A glutamate on one of the target's strands sat at the heart of the site, with antibody side chains gathered around it and an aromatic patch alongside. The target was an archaeal protein, the cytotoxic translational repressor of a toxin-antitoxin stability system, and the binder was an antibody Fv. Every structure and binding outcome here was predicted by computer, not measured.

Target sequence: MFSVSLHPDVVKFLDRLAEPDRKRCVDVLKKLKEDPFTPRSGVDIKKLKGEKRVMYRLRIGDYRFEYFVEGNSVYVVEAFKRSRGYRK

Starting Fv: VH: QVQLVQSGAEVKKPGASVKVSCKASGYTFTDYVIHWVRQAPGQGLEWVGWIFPKYGVTFYAQKFRGRVTMTRDTSISTAYMELSRLRSDDTAVYYCARRLSTDPRTGFAYWGRGTLVTVSS VL: QAVLTQPPSVSGAPGQRVTISCTGSSSNNLGGNYVHWYQQLPGTAPKLLIYGNNKRPSGVPDRFSGSKSGTSASLAITGLQAEDEADYYCQSPGSSGKGEVFGGGTQLTVL

Modelled complex:
């Protein structure tokens, strides 16, 4: 299993969400402990391309969480809400 | 070419600190985690920890927590490992290493030549 | 700390096949983890031989191969040569949040 650590900025982002959304985000983030690589039902993972370090994005409704994996550790380093009018 | 160039050998007394550097070239320094691995004379490889230069995030083996600090200077593509309160059993060659690719499921393909740290009275 | 167990030494004659084992704790620590192998010649940094259980980086001869089955991993060297005399290490992630773990090392002697 993997450990999941949140950057302080991600914790602040979660703390500003309404309780239903915060609980949903936390519950889905915890599922990265089992497998942070494989997209599956209820766990919408996308591997990000480019010259950057291999990063992953977890989508939870309108919310996005970006993370990297090293050894058996998952580090969630950014969180944001989807921009209106730009679909990825 | 990926290269990791380490600082030169150090001789220290017990109780002192040492700071070893690892200058990276041939790739984007901030895209890759740097691992530190040591090897005492005649002994096996021992993992010390890692730093991710982009975020400055670190992770240390439990044995070294409280004595090791890993830092970096992204302007000169250099990682550092500092070990404090040295004792004689810290005598070892200290390596920096990088994975083959940004996929964390790959092994350590690139190594510095090592920095010998000798701790003696 | 989790330790990967390797035999302390193995030997073989030129041209023969040798294998080096790598096993986790009795609790099956290798089941979901990728295993990597390194060769270390005296006085040099380790060299990656095998990563991801069985993949060879560019420049590693195909007489080096890796496999993983259940709770153990194995490095095989066929067509053994004098230059293969070295120390060999396996490596894998530790249990959750424990970082990286090396095996104790195996000294290969070519007779």
């Amino acid at each position: 299993m993997f450990s999941v650590s949140l950057h302080p900025d991600v914790v602040k982002f979660l703390d500003r969400l309404a309780e239903p959304d915060r609980k949903r985000c936390v519950d889905v983030l915890k599922k990265l402990k089992e497998d942070p690589f494989t997209p599956r039902s209820g766990v919408d993972i996308k591997k990000l391309k480019g010259e950057k370090r291999v990063m992953y994005r977890l989508r939870i409704g309108d919310y996005r969480f970006e993370y990297f994996v090293e050894g058996n550790s998952v580090y969630v380093v950014e969180a944001f809400k989807r921009s209106r009018g730009y679909r990825k | 070419q990926v290269q990791l160039v380490q600082s030169g050998a150090e001789v220290k007394k017990p109780g002192a600190s040492v700071k070893v550097s690892c200058k990276a070239s041939g790739y984007t320094f901030t895209d890759y985690v740097i691992h530190w691995v040591r090897q005492a004379p005649g002994q096996g490889l021992e993992w010390v920890g890692w730093i991710f230069p982009k975020y400055g995030v670190t992770f240390y083996a439990q044995k070294f927590r409280g004595r090791v600090t890993m830092t970096r200077d992204t302007s000169i593509s250099t990682a550092y490992m500092e070990l404090s309160r040295l004792r004689s059993d810290d005598t070892a060659v200290y390596y920096c290493a990088r994975r083959l690719s940004t996929d964390p499921r790959t092994g350590f393909a690139y190594w510095g030549r090592g920095t010998l740290v000798t701790v003696s009275s | 700390q989790a330790v990967l167990t390797q035999p302390p030494s193995v030997s073989g004659a030129p041209g023969q096949r040798v294998t080096i084992s790598c096993t986790g704790s009795s609790s099956n620590n290798l089941g979901g983890n990728y295993v990597h192998w390194y060769q270390q010649l005296p006085g040099t940094a380790p060299k990656l031989l095998i990563y991801g259980n069985n993949k060879r980086p560019s420049g590693v001869p195909d007489r080096f191969s890796g496999s993983k089955s259940g709770t153990s991993a194995s490095l095989a060297i066929t067509g053994l040569q004098a230059e293969d005399e070295a120390d060999y290490y396996c490596q894998s992630p530790g249990s959750s949040g424990k970082g990286e773990v090396f095996g104790g090392g195996t000294q290969l002697t070519v007779l």

Antibody residues carry H: or L: for the heavy or light chain and are numbered sequentially along each; target residues have no prefix. The glutamate, E70, formed a salt bridge with H:R99 and a hydrogen bond with H:H35. CDR-H2 covered F68 and Y75, CDR-H3 reached toward F37, and CDR-L3 lay against G71, N72 and the target's N-terminus.

Round 1 tried H:V33R + H:W50L. The valine had rested against E70, and the tryptophan had spanned F68, E70 and Y75. Predicted binding was sharply reduced, and the complex could not be modelled reliably. Arginine might seem a natural partner for E70, but with H:R99 already there it may have crowded the site, while leucine offered less surface to the aromatic patch.

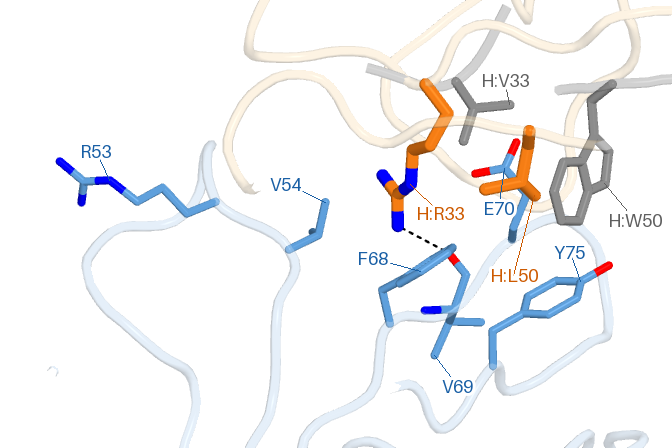
H:V33R + H:W50L, with old side chains in gray, new ones in orange, and target residues including F68, E70 and Y75 in blue. Here and below, any dashes link polar atoms that lie close in one sampled model; some don't hold up in repeat predictions, and the text doesn't count them.

Round 2 made H:V33H + H:F52G in the starting design, replacing the same valine and a ring that touched R53 and F68. The result was a large predicted loss, with no dependable placement of the antibody. Glycine probably left a hollow, and histidine may have been too bulky beside E70.

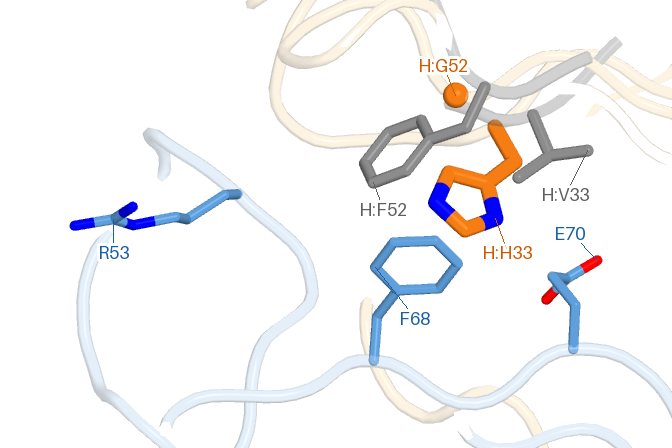
H:V33H + H:F52G beside target residues R53, F68 and E70.

In round 3, H:V33R + L:E100H altered two neighbours of E70: the valine touching it and a glutamate whose like charge lay close by. The pair was expected to hurt badly, and the binding geometry became uncertain. Any relief of repulsion apparently failed to offset a large side chain at H:33, although the histidine could have done its own damage.

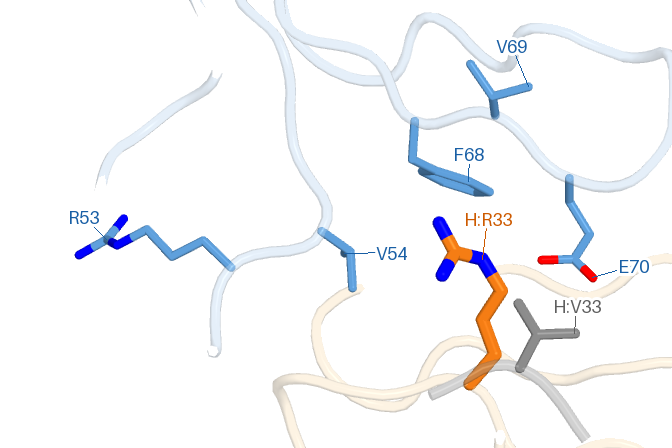
H:V33R with target residues R53, V54, F68, V69 and E70.

Round 4 introduced H:R105V + L:K98S. The arginine had leaned on F37, whereas the lysine had no lasting contact. Predicted binding improved, and this became the current lead. Neither new residue engaged the target steadily, but H:V57 picked up F68 while H:P104 let go of F37. Shedding two positive charges may have suited a site bearing K47, K52 and R53.

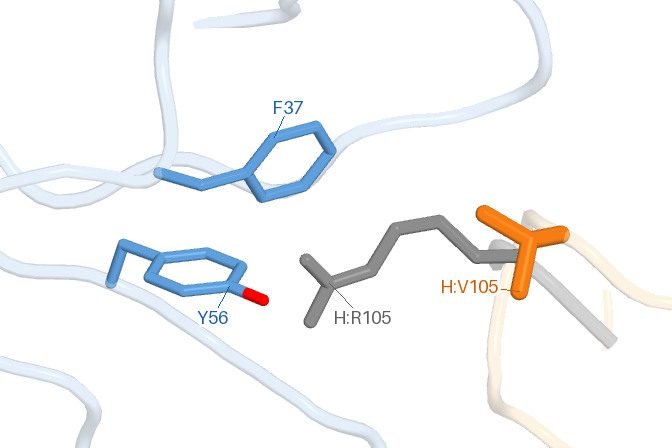
H:R105V near target residues F37 and Y56.

Round 5 applied H:V33R + H:W50T to that lead, again replacing the valine against E70 and the tryptophan across F68, E70 and Y75. A steep predicted loss followed, leaving no trustworthy contacts to inspect. Threonine, like leucine, probably could not stand in for the broad indole ring, though the accompanying arginine clouded both comparisons.

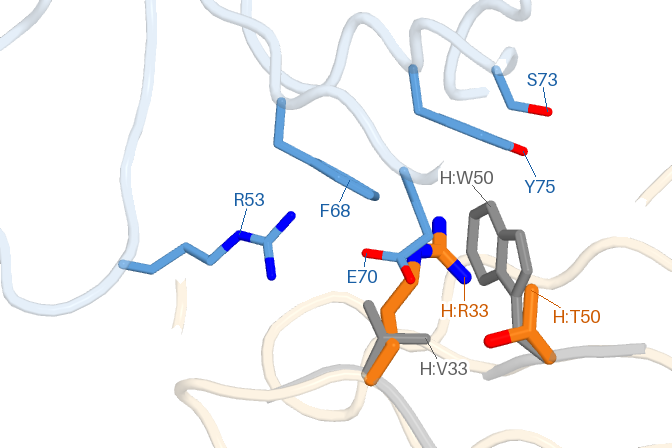
H:V33R + H:W50T laid onto the earlier design's pose, with target residues including F68, E70 and Y75.

Round 6 combined H:T102Q + L:G97L. The threonine had lain against R53, and the glycine had brushed M1, S3 and N72. This was predicted to impair binding. Glutamine only grazed the loop from E51 to V54 and leucine found no stable partner, although L:S96 gained packing and a hydrogen bond with S3. A looser fit at R53 may have outweighed those additions.

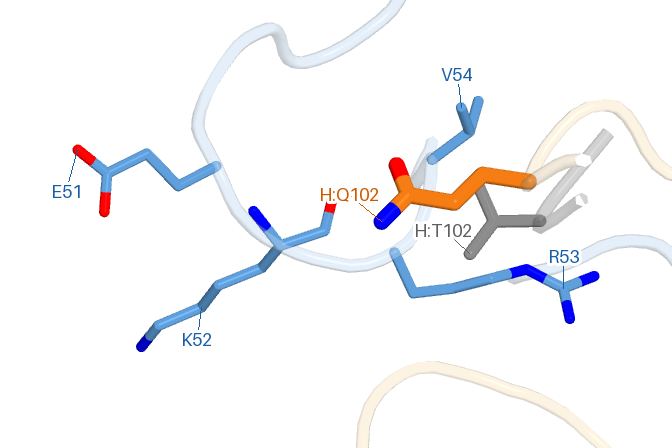
H:T102Q beside target residues E51, K52, R53 and V54.

With H:D31V + L:G97D, round 7 replaced an aspartate that touched K52 and the same lightly engaged glycine. Predicted binding was essentially unchanged, so the current lead stayed. Valine met R53 through packing and a backbone hydrogen bond, while the new aspartate made no persistent contact. H:T102 gained hydrogen bonds to R53 and V54, but H:Y55 lost M55, so the effects perhaps cancelled.

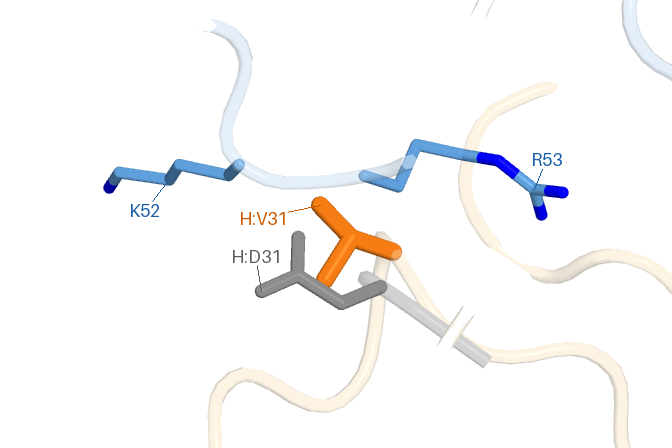
H:D31V beside target residues K52 and R53.

Round 8 tested H:V33H + H:F52A, at the valine next to E70 and the ring against R53 and F68. Predicted binding fell drastically, and no convincing arrangement of the complex emerged. Alanine, like glycine, presumably left the ring's space unfilled, but both variants also carried the histidine.

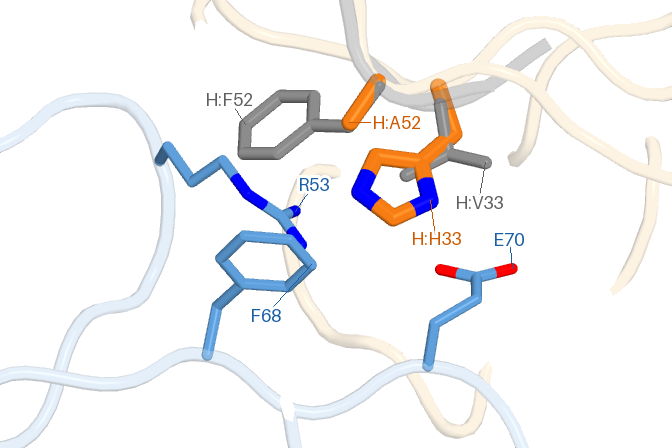
H:V33H + H:F52A with target residues R53, F68 and E70.

Round 9, H:F52H + H:Y55A, changed that same ring along with the tyrosine covering M55 and V77. It was predicted to impair binding severely, and the antibody's position was left in doubt. Since H:V33 was intact, this pointed more directly to a need for large, greasy rings in CDR-H2, without showing which mattered more.

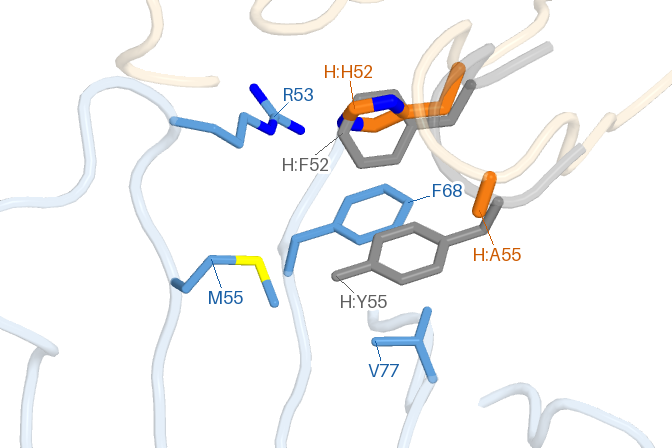
H:F52H + H:Y55A with target residues R53, M55, F68 and V77.

In round 10 came H:A109G + L:P93A. The alanine had no regular target contact, and the proline sat against G71 and N72. The prediction hardly moved, and neither change was kept. Glycine remained unengaged and the new alanine touched both of proline's partners, suggesting that the ring itself was dispensable.

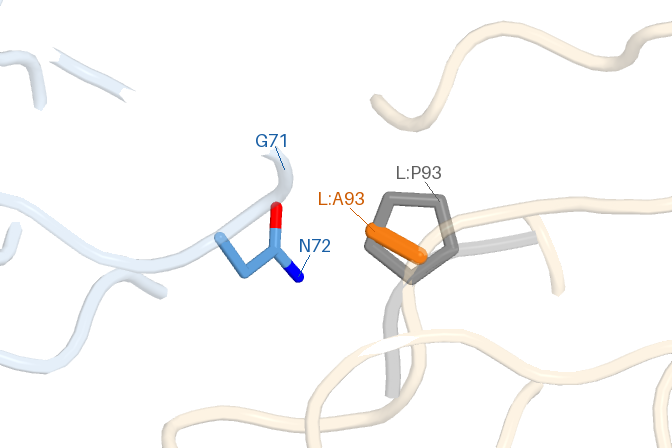
L:P93A beside target residues G71 and N72.

Round 11 replaced two glycines through L:G31R + L:G94D. The first had no firm contact, while the second made a backbone hydrogen bond to N72. A predicted gain made this the current lead. Aspartate preserved that bond, and arginine found no consistent partner. Elsewhere, H:F59 settled against S3, and L:S95 and L:G97 formed backbone-to-backbone hydrogen bonds with M1. Losing the flexible glycines may have steadied the light-chain loops near the target's N-terminus.

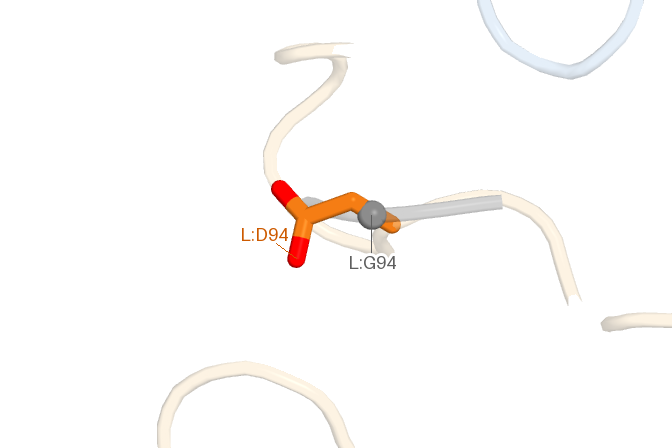
L:G94D, with no target residue close enough to be drawn.

Round 12 made H:T102S + H:V105R, trimming the threonine against R53 and restoring arginine in place of an unengaged valine. These changes were expected to hurt greatly. Yet serine held R53 and hydrogen-bonded along K52 to V54, and both the arginine and H:P104 touched F37. Meanwhile H:V57 lost H7 and F68, and H:F59 lost S3. Closer engagement by CDR-H3 may have come at the expense of packing on the CDR-H2 side.

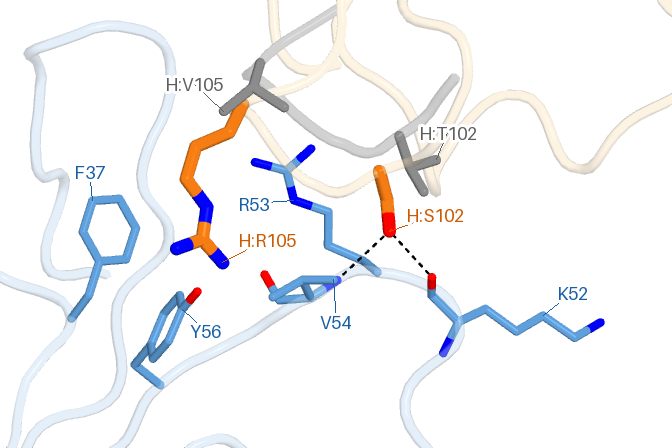
H:T102S + H:V105R with target residues including F37, K52, R53 and V54.

Round 13 paired H:V33E + H:Y55I. The valine had contacted E70, and the tyrosine M55, F68 and V77. The predicted loss was large, and the model gave no reliable binding mode. A second carboxylate probably both crowded and repelled E70, while isoleucine may have lacked the tyrosine's reach.

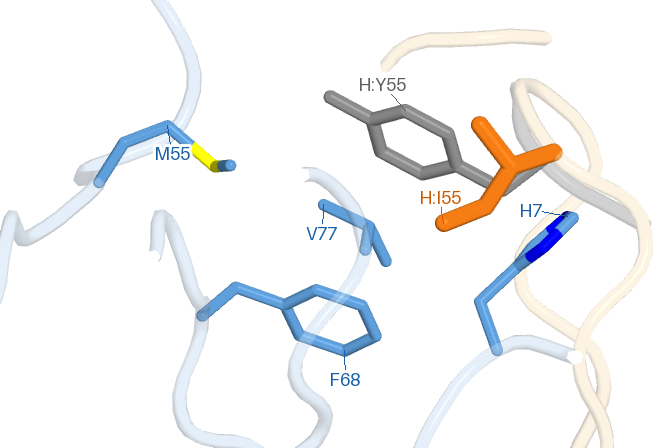
H:Y55I laid onto the earlier design's pose, with target residues H7, M55, F68 and V77.

Round 14 brought L:P93T + L:D94T to the proline against G71 and N72 and the aspartate bonded to N72. Predicted binding was much reduced. Both threonines kept those contacts, but H:F59 parted from S3 and L:G97 lost its bond to M1. Adjacent β-branched residues may have reshaped the loop, though the contacts hardly explained so large a drop.

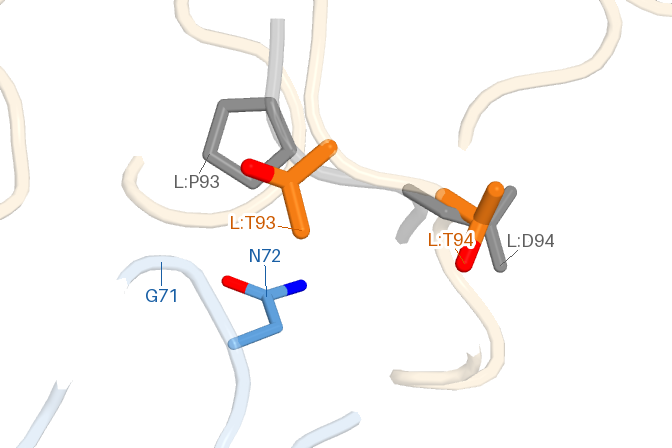
L:P93T + L:D94T beside target residues G71 and N72.

Round 15 tried H:K54R + H:V105P. The lysine by then formed a salt bridge with E51, and the valine had no steady partner. The pair was predicted to improve binding and was kept. Arginine retained the bridge and also lay against R53. Proline made no lasting contact, but H:D103 gained a salt bridge to K47, while the links from H:V57 to H7 and L:G97 to M1 disappeared. Arginine's broader tip, a stiffer CDR-H3, or both could have been responsible.

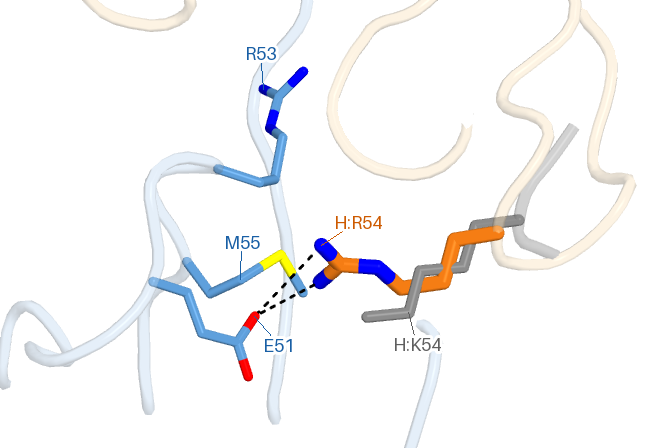
H:K54R with target residues E51, R53 and M55.

That design was the best overall, a large predicted gain over the start. It carried H:K54R + H:R105P + L:G31R + L:G94D + L:K98S.

Final Fv: VH: QVQLVQSGAEVKKPGASVKVSCKASGYTFTDYVIHWVRQAPGQGLEWVGWIFPRYGVTFYAQKFRGRVTMTRDTSISTAYMELSRLRSDDTAVYYCARRLSTDPPTGFAYWGRGTLVTVSS VL: QAVLTQPPSVSGAPGQRVTISCTGSSSNNLRGNYVHWYQQLPGTAPKLLIYGNNKRPSGVPDRFSGSKSGTSASLAITGLQAEDEADYYCQSPDSSGSGEVFGGGTQLTVL

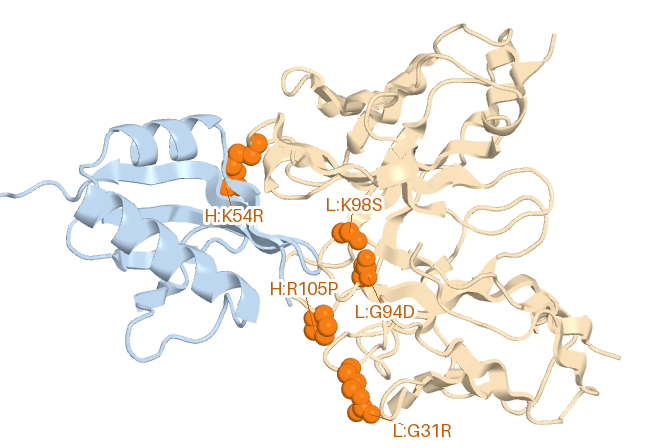
The whole final complex, with the target pale blue, the binder pale orange and side chains that differ from the start as orange spheres.

Because changes always came in pairs, preferences at single positions remained inferences. The predictions favored enclosing E70 with a small hydrophobic residue at H:33, a hydrogen-bonding histidine at H:35 and an arginine at H:99. They favored large aromatics at H:50, H:52 and H:55 over the surface formed by R53, M55, F68, Y75 and V77. Around that core, they preferred arginine at H:54 facing E51, aspartate at H:103 facing K47, threonine at H:102 against R53, and valine or proline at H:105. In CDR-L3, proline or alanine at L:93 and aspartate at L:94 suited N72, with backbone hydrogen bonds securing the target's N-terminus. They argued against bulk or charge at H:33, shrinking the CDR-H2 aromatics, arginine at H:105, and paired threonines at L:93 and L:94.